This note follows a nanobody (VHH) of 124 residues as a binder for a bacterial response regulator. Numbering is sequential along each chain.

Target sequence: MKKVLIIEDEKDIAEIIKMSLELEGFKIETALNGFEGLEKIESFGPDIIVLDIIMEGMDGMTMKKRMKKDIPVIVASACDKATRTKIESEIKVNSWLEKPFEIDELVNEVKLLTGGK

Starting nanobody, the first template: QVQLQESGGGLVQAGGSLRLSCTVSGRLSSSSVIGWFRQAAGKGREFVAAMIWELDRTYHTDSVKGRFTISKDSAKNTMYLQMNSLKPEDTAVYYCAHFSRRFRIKPDGPNINWGQGTQVTVSS

Predicted starting complex, target first:
Amino acid sequence: MKKVLIIEDEKDIAEIIKMSLELEGFKIETALNGFEGLEKIESFGPDIIVLDIIMEGMDGMTMKKRMKKDIPVIVASACDKATRTKIESEIKVNSWLEKPFEIDELVNEVKLLTGGK
Amino acid sequence: QVQLQESGGGLVQAGGSLRLSCTVSGRLSSSSVIGWFRQAAGKGREFVAAMIWELDRTYHTDSVKGRFTISKDSAKNTMYLQMNSLKPEDTAVYYCAHFSRRFRIKPDGPNINWGQGTQVTVSS
């Protein structure tokens, strides 16, 4: 069973993503900020991270730079092309999911990045 | 537009049972999910249970698994939450909610349709 860590400060969004992925057979933990996310990387041991870089009160880029494990990252964001280019120059992002997006698109990206090629 | 009306809350002793109802008006689709959230005094809202409406697939959080059962009456567009073996920690306002598995996640927040809530109080 593949494990997904969701780092998302909007609790209702995080719960909907969690429920949607659990129905597909994933095991889910959520974190409301990058500090909680780093702690759960160790305690939960996720196979993939879903990260909202544009979250109030959290710098996801700093969190990513401090990760000690090479874990795939999906970024779910509404940022423009210039911001995206800057982020990619600083951290490795395995997939971008630009808002607005359908929840099924996120589920498919998680399956792709955790199911092998 | 989907509108939700909860009923069935009340006061019950620990070990007792209640059945909550959520009547849905408006259009439901094959991707519609109807679920229950609850909020205890001074705490954040938490997910309890949900049903993918067209598939009769259900999901329950670990804390209620085996005690709570979701069912529906399609003719009445009504979802039920049967709550058995109730504990004082189940005391909360229970909200019915509708969302779609295919809804868009937008920069300005989620698109969840909430009911008004119904109080469940479990005395020790």
């Amino acid at each position: 069973m593949k494990k997904v860590l969701i780092i998302e400060d909007e609790k209702d969004i995080a719960e909907i993503i969690k429920m949607s992925l659990e129905l597909e057979g994933f095991k889910i933990e959520t974190a409301l900020n990058g500090f909680e996310g780093l702690e759960k990387i160790e305690s939960f041991g996720p196979d993939i991270i879903v990260l909202d870089i544009i979250m109030e009160g959290m710098d996801g880029m700093t969190m990513k730079k401090r990760m000690k494990k090479d874990i795939p990252v999906i970024v779910a964001s509404a940022c423009d092309k210039a911001t995206r280019t800057k982020i990619e120059s600083e951290i490795k992002v395995n997939s971008w999911l630009e808002k607005p997006f359908e929840i099924d698109e996120l589920v498919n990206e998680v399956k792709l990045l955790t199911g092998g090629k | 537009q989907v509108q939700l009306q909860e009923s069935g809350g009340g006061l019950v002793q620990a070990g007792g049972s209640l059945r909550l109802s959520c009547t849905v008006s408006g259009r439901l689709s094959s991707s519609s999910v109807i679920g229950w959230f609850r909020q205890a005094a001074g705490k954040g809202r938490e997910f309890v249970a949900a049903m993918i409406w067209e598939l009769d697939r259900t999901y329950h959080t670990d804390s209620v698994k085996g005690r709570f059962t979701i069912s529906k009456d399609s003719a009445k567009n009504t979802m039920y939450l049967q709550m058995n073996s109730l504990k004082p920690e189940d005391t909360a306002v229970y909200y019915c909610a509708h969302f779609s598995r295919r809804f868009r996640i937008k920069p300005d927040g989620p698109n969840i349709n909430w009911g008004q809530g119904t109080q469940v109080t479990v005395s020790s």

All structures and binding effects described here are inferred by computation; none has been observed by experiment.

The starting design sits across the target's helical stretch from Lys11 to Glu24 and the neighboring segment from Lys99 to Asp104. In CDR1 and the framework, Val33 and Phe47 rest on target Met19, and Phe47 also meets Glu15. In CDR2, Ile52 covers Leu23, while Tyr59 contacts Met19, Glu22 and Leu23 and hydrogen-bonds to Glu22.

CDR3 supplies most of the rest. Its Phe99 lies against target Ile16 and Met19, and Ile105 fills a greasy patch made by Ile13, Ile17, Phe101 and Ile103. Three arginines face acidic residues: Arg101 pairs with Glu24, Arg102 with Asp104, and Arg104 with Glu102. Backbone hydrogen bonds tie binder Phe103 to target Ile103 and binder Ile105 to target Phe101.

Each mutant below is built on the template and compared with it. The template is replaced only when a mutant is predicted to be better.

### Mutant 1: arginine 101 to proline

This CDR3 change is expected to reduce affinity, so the template stays. Arg101 forms a salt bridge with target Glu24. Proline has no charge to offer in return, which may be part of the cost, but the model gives no dependable placement for Pro101 to confirm it.

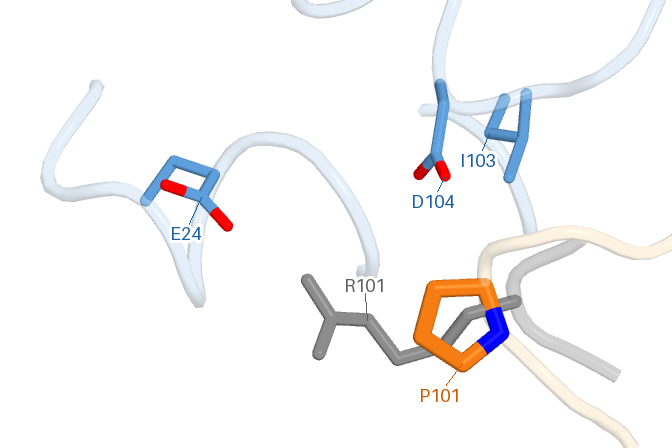
Arginine 101 to proline, near target Glu24, Ile103 and Asp104; the old side chain is gray, the new one orange and the target's residues blue. The close-ups each come from a single predicted structure, whose polar contacts are dashed; the description keeps to bonds found in a majority of the models.

### Mutant 2: arginine 101 to glutamine, phenylalanine 103 to tryptophan, arginine 104 to lysine

With these three CDR3 changes together, predicted affinity decreases, and the template is kept. Arg101 pairs with Glu24, Phe103 shares a backbone hydrogen bond with Ile103, and Arg104 pairs with Glu102 while resting on Pro100. Glutamine gives up one positive charge, a plausible loss, but the new contacts are not reliably modeled and the three effects cannot be separated.

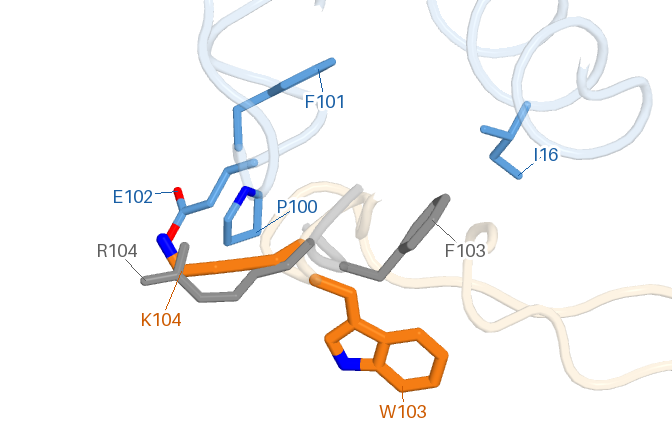
Phenylalanine 103 to tryptophan and arginine 104 to lysine, near target Ile16, Pro100, Phe101 and Glu102.

### Mutant 3: phenylalanine 103 to threonine

This mutant outperforms the template in silico and becomes the new template. Phe103 holds target Ile103 through a backbone hydrogen bond; Thr103 makes only light contact with Phe101, Glu102 and Ile103. The gains lie elsewhere: Val33 now reaches Leu23, and Phe37 meets Glu15 and Met19, although Tyr59 loses Met19 and Pro110 loses Ile13. The smaller side chain may let the nanobody settle differently.

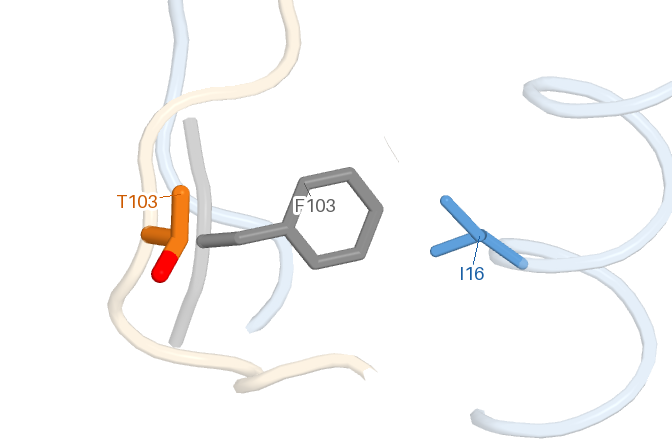
Phenylalanine 103 to threonine, near target Ile16.

### Mutant 4: arginine 102 to serine

Predicted affinity is essentially unchanged, and the template stays. In this template Arg102 only grazes Glu102 and Asp104, without the salt bridge seen at the start, and Ser102 does much the same. Losing a charge that has no firm partner probably costs little, even though Pro107 gives up its contacts with Ala78 and Lys99.

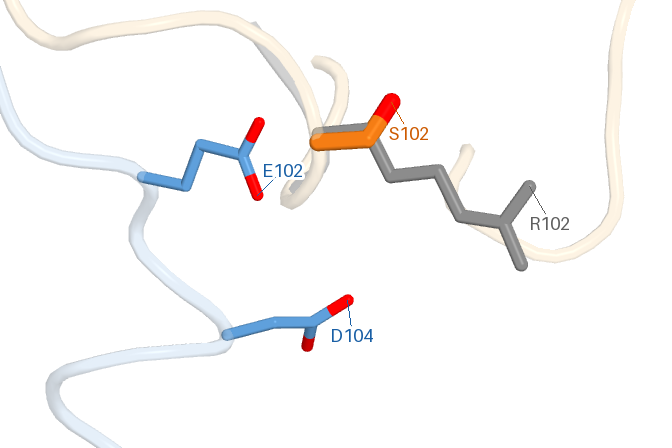
Arginine 102 to serine, near target Glu102 and Asp104.

### Mutant 5: arginine 102 to isoleucine, isoleucine 105 to tyrosine, proline 107 to valine

The three changes together make the mutant much less likely to bind, by the model, and the template is retained. Ile105 sits among Ile13, Ile16, Phe101 and Ile103, with a backbone hydrogen bond to Phe101, while Pro107 covers Ala78 and Lys99. Tyrosine is larger and more polar than isoleucine and may suit that greasy setting poorly. No trustworthy pose shows which change does the damage.

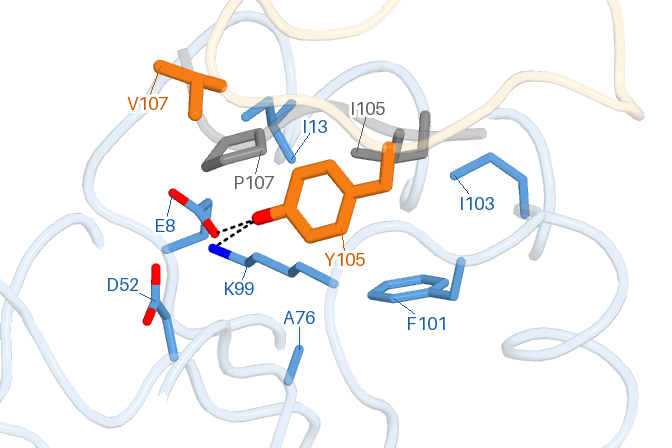
Isoleucine 105 to tyrosine and proline 107 to valine, near target residues including Ile13, Lys99, Phe101 and Ile103.

### Mutant 6: arginine 101 to histidine

Histidine here is expected to reduce affinity, leaving the template in place. In this template Arg101 makes salt bridges with both Glu24 and Asp104, plus backbone hydrogen bonds with Ile103 and Asp104. His101 keeps just one hydrogen bond, to Asp104. Contacts from Ile52 to Leu23, Arg104 to Phe101 and Ile112 to Asp12 also disappear. Weaker charge pairing with the acidic residues is a likely contributor.

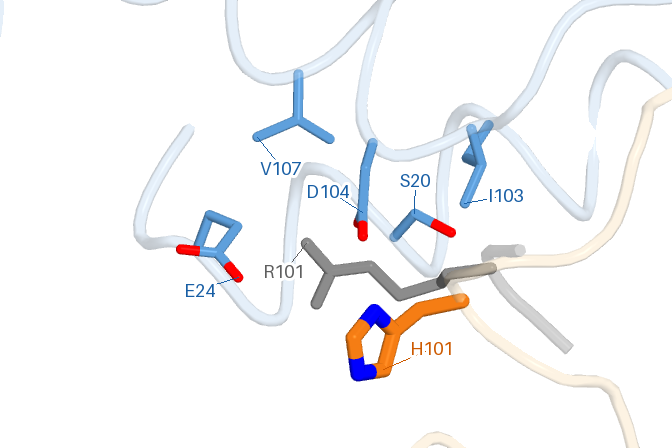
Arginine 101 to histidine, near target Glu24, Ile103 and Asp104.

### Mutant 7: isoleucine 105 to leucine, lysine 106 to arginine, isoleucine 112 to phenylalanine

As a set, these changes leave predicted affinity about level, so the template carries on. Leu105 still fills the greasy patch, trading Ile13 for Ile17 and keeping its backbone hydrogen bond to Phe101. Arg106 grazes Ile13 as lysine did. Phe112 adds Glu15 and Met19 to the contacts with Asp12 and Ile16, while Pro107 loses Ala78. Each replacement keeps the general character of the original, which may explain the small net effect.

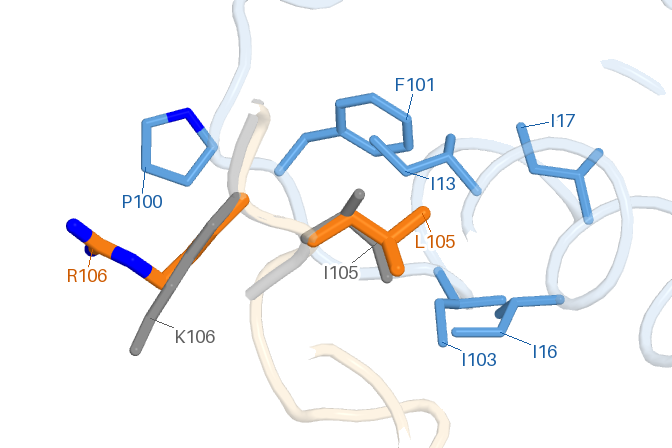
Isoleucine 105 to leucine and lysine 106 to arginine, near target Ile13, Ile16, Ile17, Pro100, Phe101 and Ile103.

### Mutant 8: phenylalanine 99 to tyrosine

No real shift in affinity is predicted, and the template remains. Phe99 lies against Ile16 and Met19. Tyr99 keeps both contacts, and its hydroxyl allows new hydrogen bonds to Ser20 and to the backbone of Ile16 and Ser20. These additions bring no predicted benefit; the contacts alone do not say why.

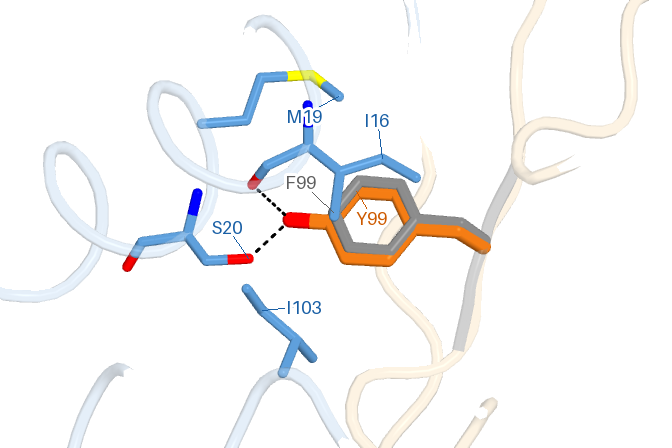
Phenylalanine 99 to tyrosine, near target Ile16, Met19, Ser20 and Ile103.

### Mutant 9: tyrosine 59 to arginine

This CDR2 mutant performs on a par with the template in silico and is not carried forward. Tyr59 touches Glu22 and Leu23 and hydrogen-bonds to Glu22. Arg59 keeps the two contacts but loses the hydrogen bond. Its positive charge should at least be compatible with acidic Glu22, which may help offset that loss.

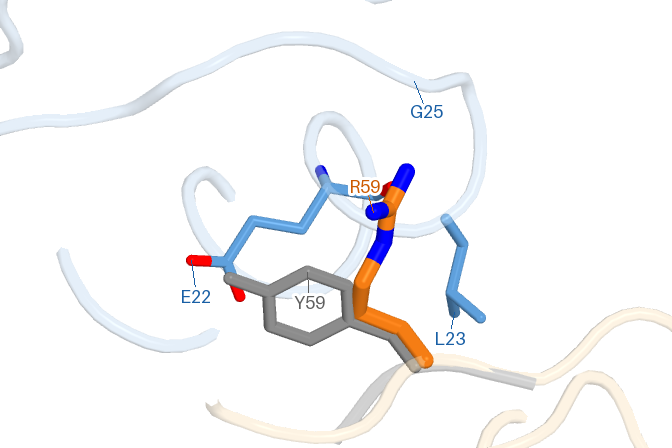
Tyrosine 59 to arginine, near target Glu22, Leu23 and Gly25.

### Mutant 10: threonine 58 to methionine, arginine 101 to lysine, isoleucine 105 to tyrosine

Together, these changes are expected to reduce affinity sharply, and the template holds. Thr58 merely brushes Leu23, whereas Arg101 and Ile105 are both deeply involved, the first with Glu24, Ile103 and Asp104, the second with the greasy patch. Lysine preserves the charge at 101, so the bulkier, polar tyrosine at 105 is a reasonable suspect. The model offers no firm pose to test that, and the changes are not isolated.

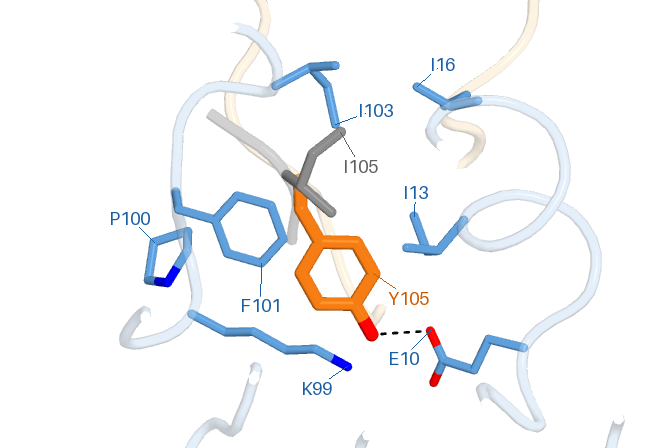
Isoleucine 105 to tyrosine, near target residues including Ile13, Ile16, Phe101 and Ile103.

### Mutant 11: methionine 51 to leucine, phenylalanine 99 to methionine, isoleucine 112 to arginine

This combination underperforms the template in silico by a wide margin, so nothing is carried forward. Met51 has only slight contact with Leu23, but Phe99 covers Ile16 and Met19, and Ile112 covers Asp12 and Ile16. Arginine puts a charge beside greasy Ile16, a possible penalty even with Asp12 nearby. The new arrangement is uncertain, and the blame cannot be divided.

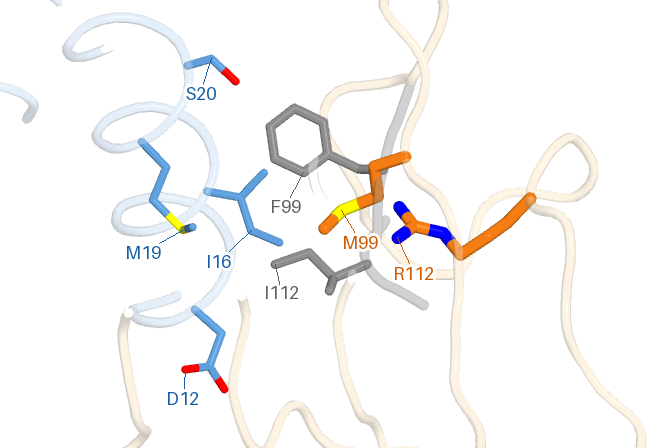
Phenylalanine 99 to methionine and isoleucine 112 to arginine, near target Asp12, Ile16, Met19 and Ser20.

### Mutant 12: arginine 101 to proline, arginine 102 to serine, lysine 106 to serine

With all three changes, predicted affinity increases, and this mutant becomes the new template. Pro101 gives up both salt bridges but retains the backbone hydrogen bonds with Ile103 and Asp104. Ser102 grazes Glu102, and Ser106 grazes Lys99 and Pro100. Thr103 gains a backbone hydrogen bond with Ile103, and Pro110 regains Ile13, while Phe37 loses Glu15 and Met19. The firmer backbone pairing may compensate for the missing charges; which change matters most is unknown.

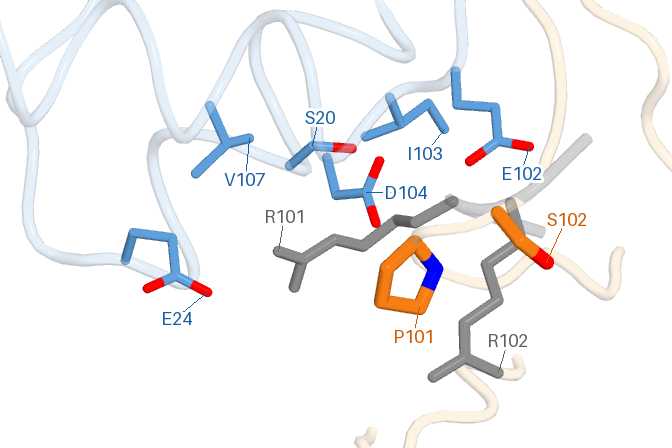
Arginine 101 to proline and arginine 102 to serine, near target Glu24, Glu102, Ile103 and Asp104.

### Mutant 13: tyrosine 59 to phenylalanine, serine 100 to tryptophan, glycine 109 to serine

These changes leave the mutant far less likely to bind, by the model, and the template is unchanged. Tyr59 hydrogen-bonds to the backbone of Glu22, and phenylalanine lacks the hydroxyl to do so. Ser100 and Gly109 only skim Ile103 and Ile13, so a bulky tryptophan at 100 could also be disruptive. Without a reliable pose, the causes stay tangled.

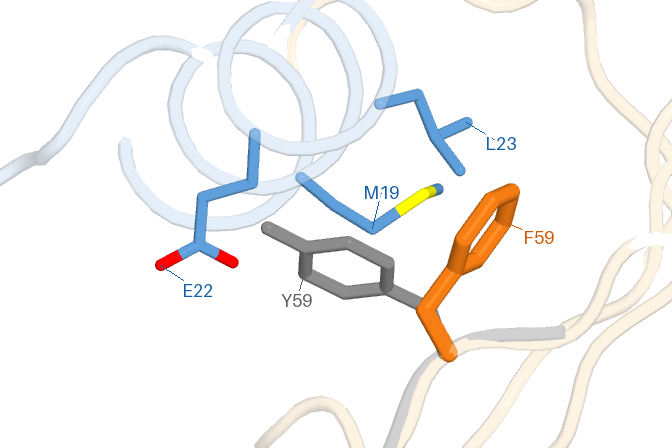
Tyrosine 59 to phenylalanine, with the variant laid onto the earlier design's pose, near target Met19, Glu22 and Leu23.

### Mutant 14: arginine 104 to phenylalanine

Phenylalanine at this position is expected to reduce affinity strongly, and the template stays. Arg104 rests on Pro100 in a region that includes acidic Glu102. Phe104 instead lands on Ile13, and the whole nanobody adopts a different pose. Replacing a charged side chain with a greasy aromatic one plausibly favors that other arrangement.

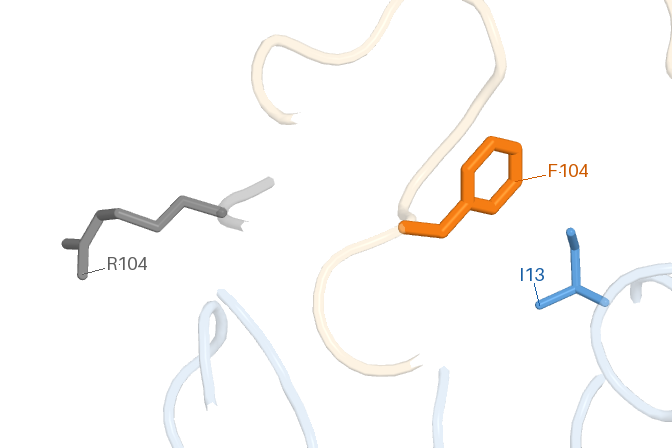
Arginine 104 to phenylalanine, with the old binder laid onto the new pose, near target Ile13.

### Mutant 15: threonine 103 to tyrosine

For this single change, predicted affinity falls steeply, and the template is kept. Thr103 lies against Ile103 and shares a backbone hydrogen bond with it. Tyrosine is much larger, and its bulk may be hard to fit where threonine sits, though its placement is too uncertain to show how.

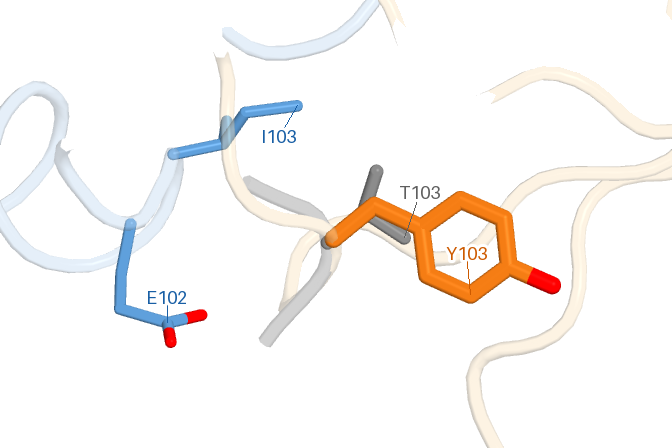
Threonine 103 to tyrosine, near target Glu102 and Ile103.

### Mutant 16: proline 110 to serine

The mutant is more likely to bind, by the model, and it becomes the new template. Pro110 touches Asp12, Ile13 and Ile16, yet Ser110 has no lasting contact with the target. In exchange, Phe37 regains Glu15 and Met19, and framework Trp114 reaches Asp12. Removing proline's constraint on the loop may help this rearrangement.

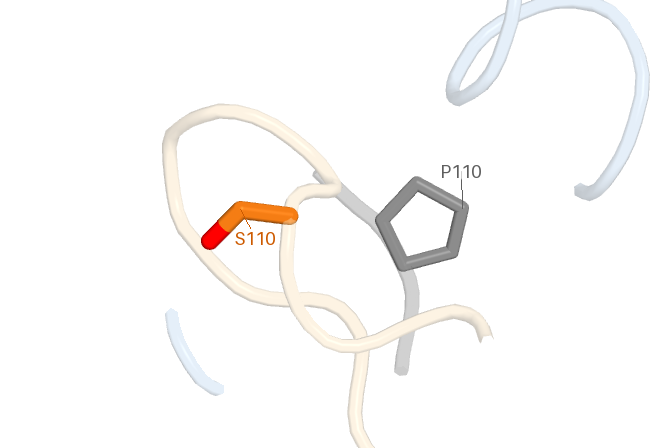
Proline 110 to serine, with the old binder laid onto the new pose and no target residue close enough to be drawn.

### Mutant 17: serine 31 to threonine, isoleucine 52 to valine, isoleucine 105 to leucine

Combined, the three changes are expected to enhance affinity, and the mutant replaces the template. Residue 31 has no steady target contact before or after. Val52, being smaller, only skims Leu23, where isoleucine sat firmly. Leu105 gives up Ile13 but gains Ile16 and Ile17, keeping Phe101, Ile103 and its backbone hydrogen bond; Arg104 also meets Phe101 again. The broader greasy contact at 105 is a plausible source of the gain, but it is not isolated.

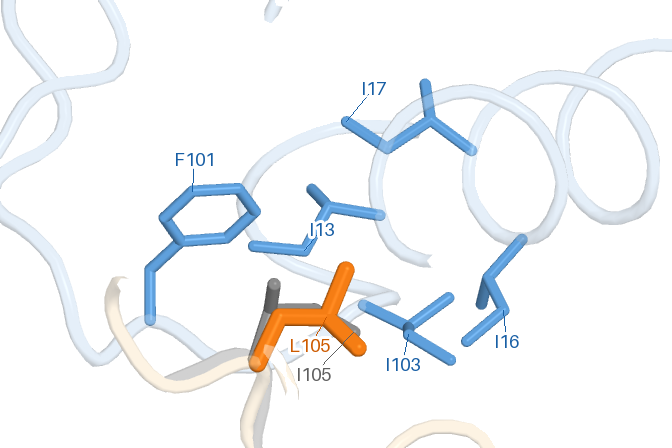
Isoleucine 105 to leucine, near target Ile13, Ile16, Ile17, Phe101 and Ile103.

### Mutant 18: glycine 109 to leucine

This change carries a large predicted loss of affinity, so the template stands. Gly109 grazes Ile13, whereas Leu109 sits against Asp12 and Ile16. Arg57 also gains Leu23 and Tyr59 a hydrogen bond to Glu15, but Val33 loses Leu23 and Phe37 loses Glu15 and Met19. The added bulk may displace these neighbors, though the contact changes alone hardly account for so large a drop.

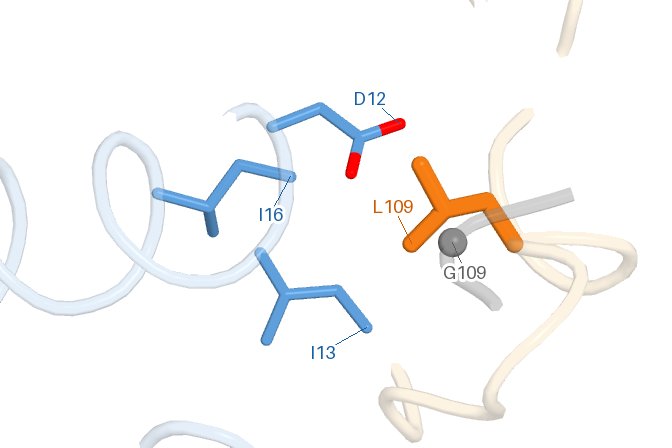
Glycine 109 to leucine, near target Asp12, Ile13 and Ile16.

### The final design

The overall best is the seventeenth mutant, predicted to be far better than the starting design: QVQLQESGGGLVQAGGSLRLSCTVSGRLSSTSVIGWFRQAAGKGREFVAAMVWELDRTYHTDSVKGRFTISKDSAKNTMYLQMNSLKPEDTAVYYCAHFSPSTRLSPDGSNINWGQGTQVTVSS

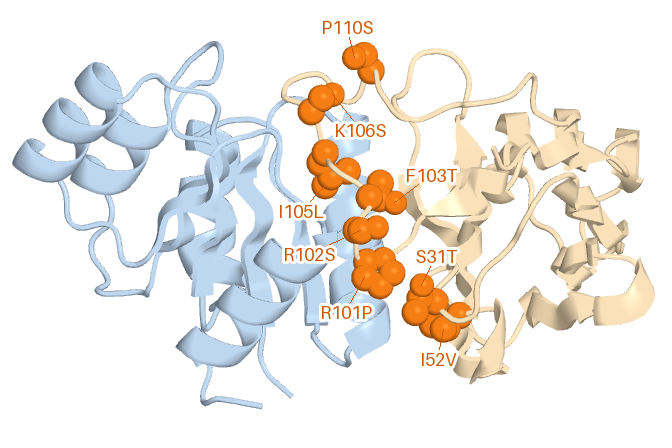
The whole final complex, with the target pale blue, the binder pale orange and the side chains that differ from the start shown as orange spheres.

### What this target wants from a binder

The predictions favor a greasy core flanked by selected polar contacts. At binder position 105, a branched aliphatic side chain suits target Ile16, Ile17, Phe101 and Ile103: isoleucine and leucine both serve, while tyrosine appears only in combinations that fare very badly. Position 99 accepts phenylalanine or tyrosine against Ile16 and Met19. Val33, Phe37 and Phe47 add greasy contact around Met19, though none of them is varied here.

Position 103 favors small threonine. Tyrosine there is strongly disfavored, and tryptophan occurs only in a losing combination. Position 104 favors arginine, which in the final model pairs with Glu102; phenylalanine shifts the pose, and lysine is untested alone.

Charge at 101 depends on context. Proline is worse in the starting design but belongs to a winning trio that retains backbone hydrogen bonds to Ile103 and Asp104. Position 59 tolerates tyrosine or arginine beside Glu22. Serine is favored over proline at 110, even without touching the target itself.

The clearest things to avoid are bulk at 103, an aromatic in place of Arg104, and leucine at Gly109. Arginine at 112 is also suspect, but it is seen only alongside other changes. Extra contacts alone are a poor guide: Tyr99 gains hydrogen bonds without predicted benefit, and Leu109 gains contacts in a much weaker mutant.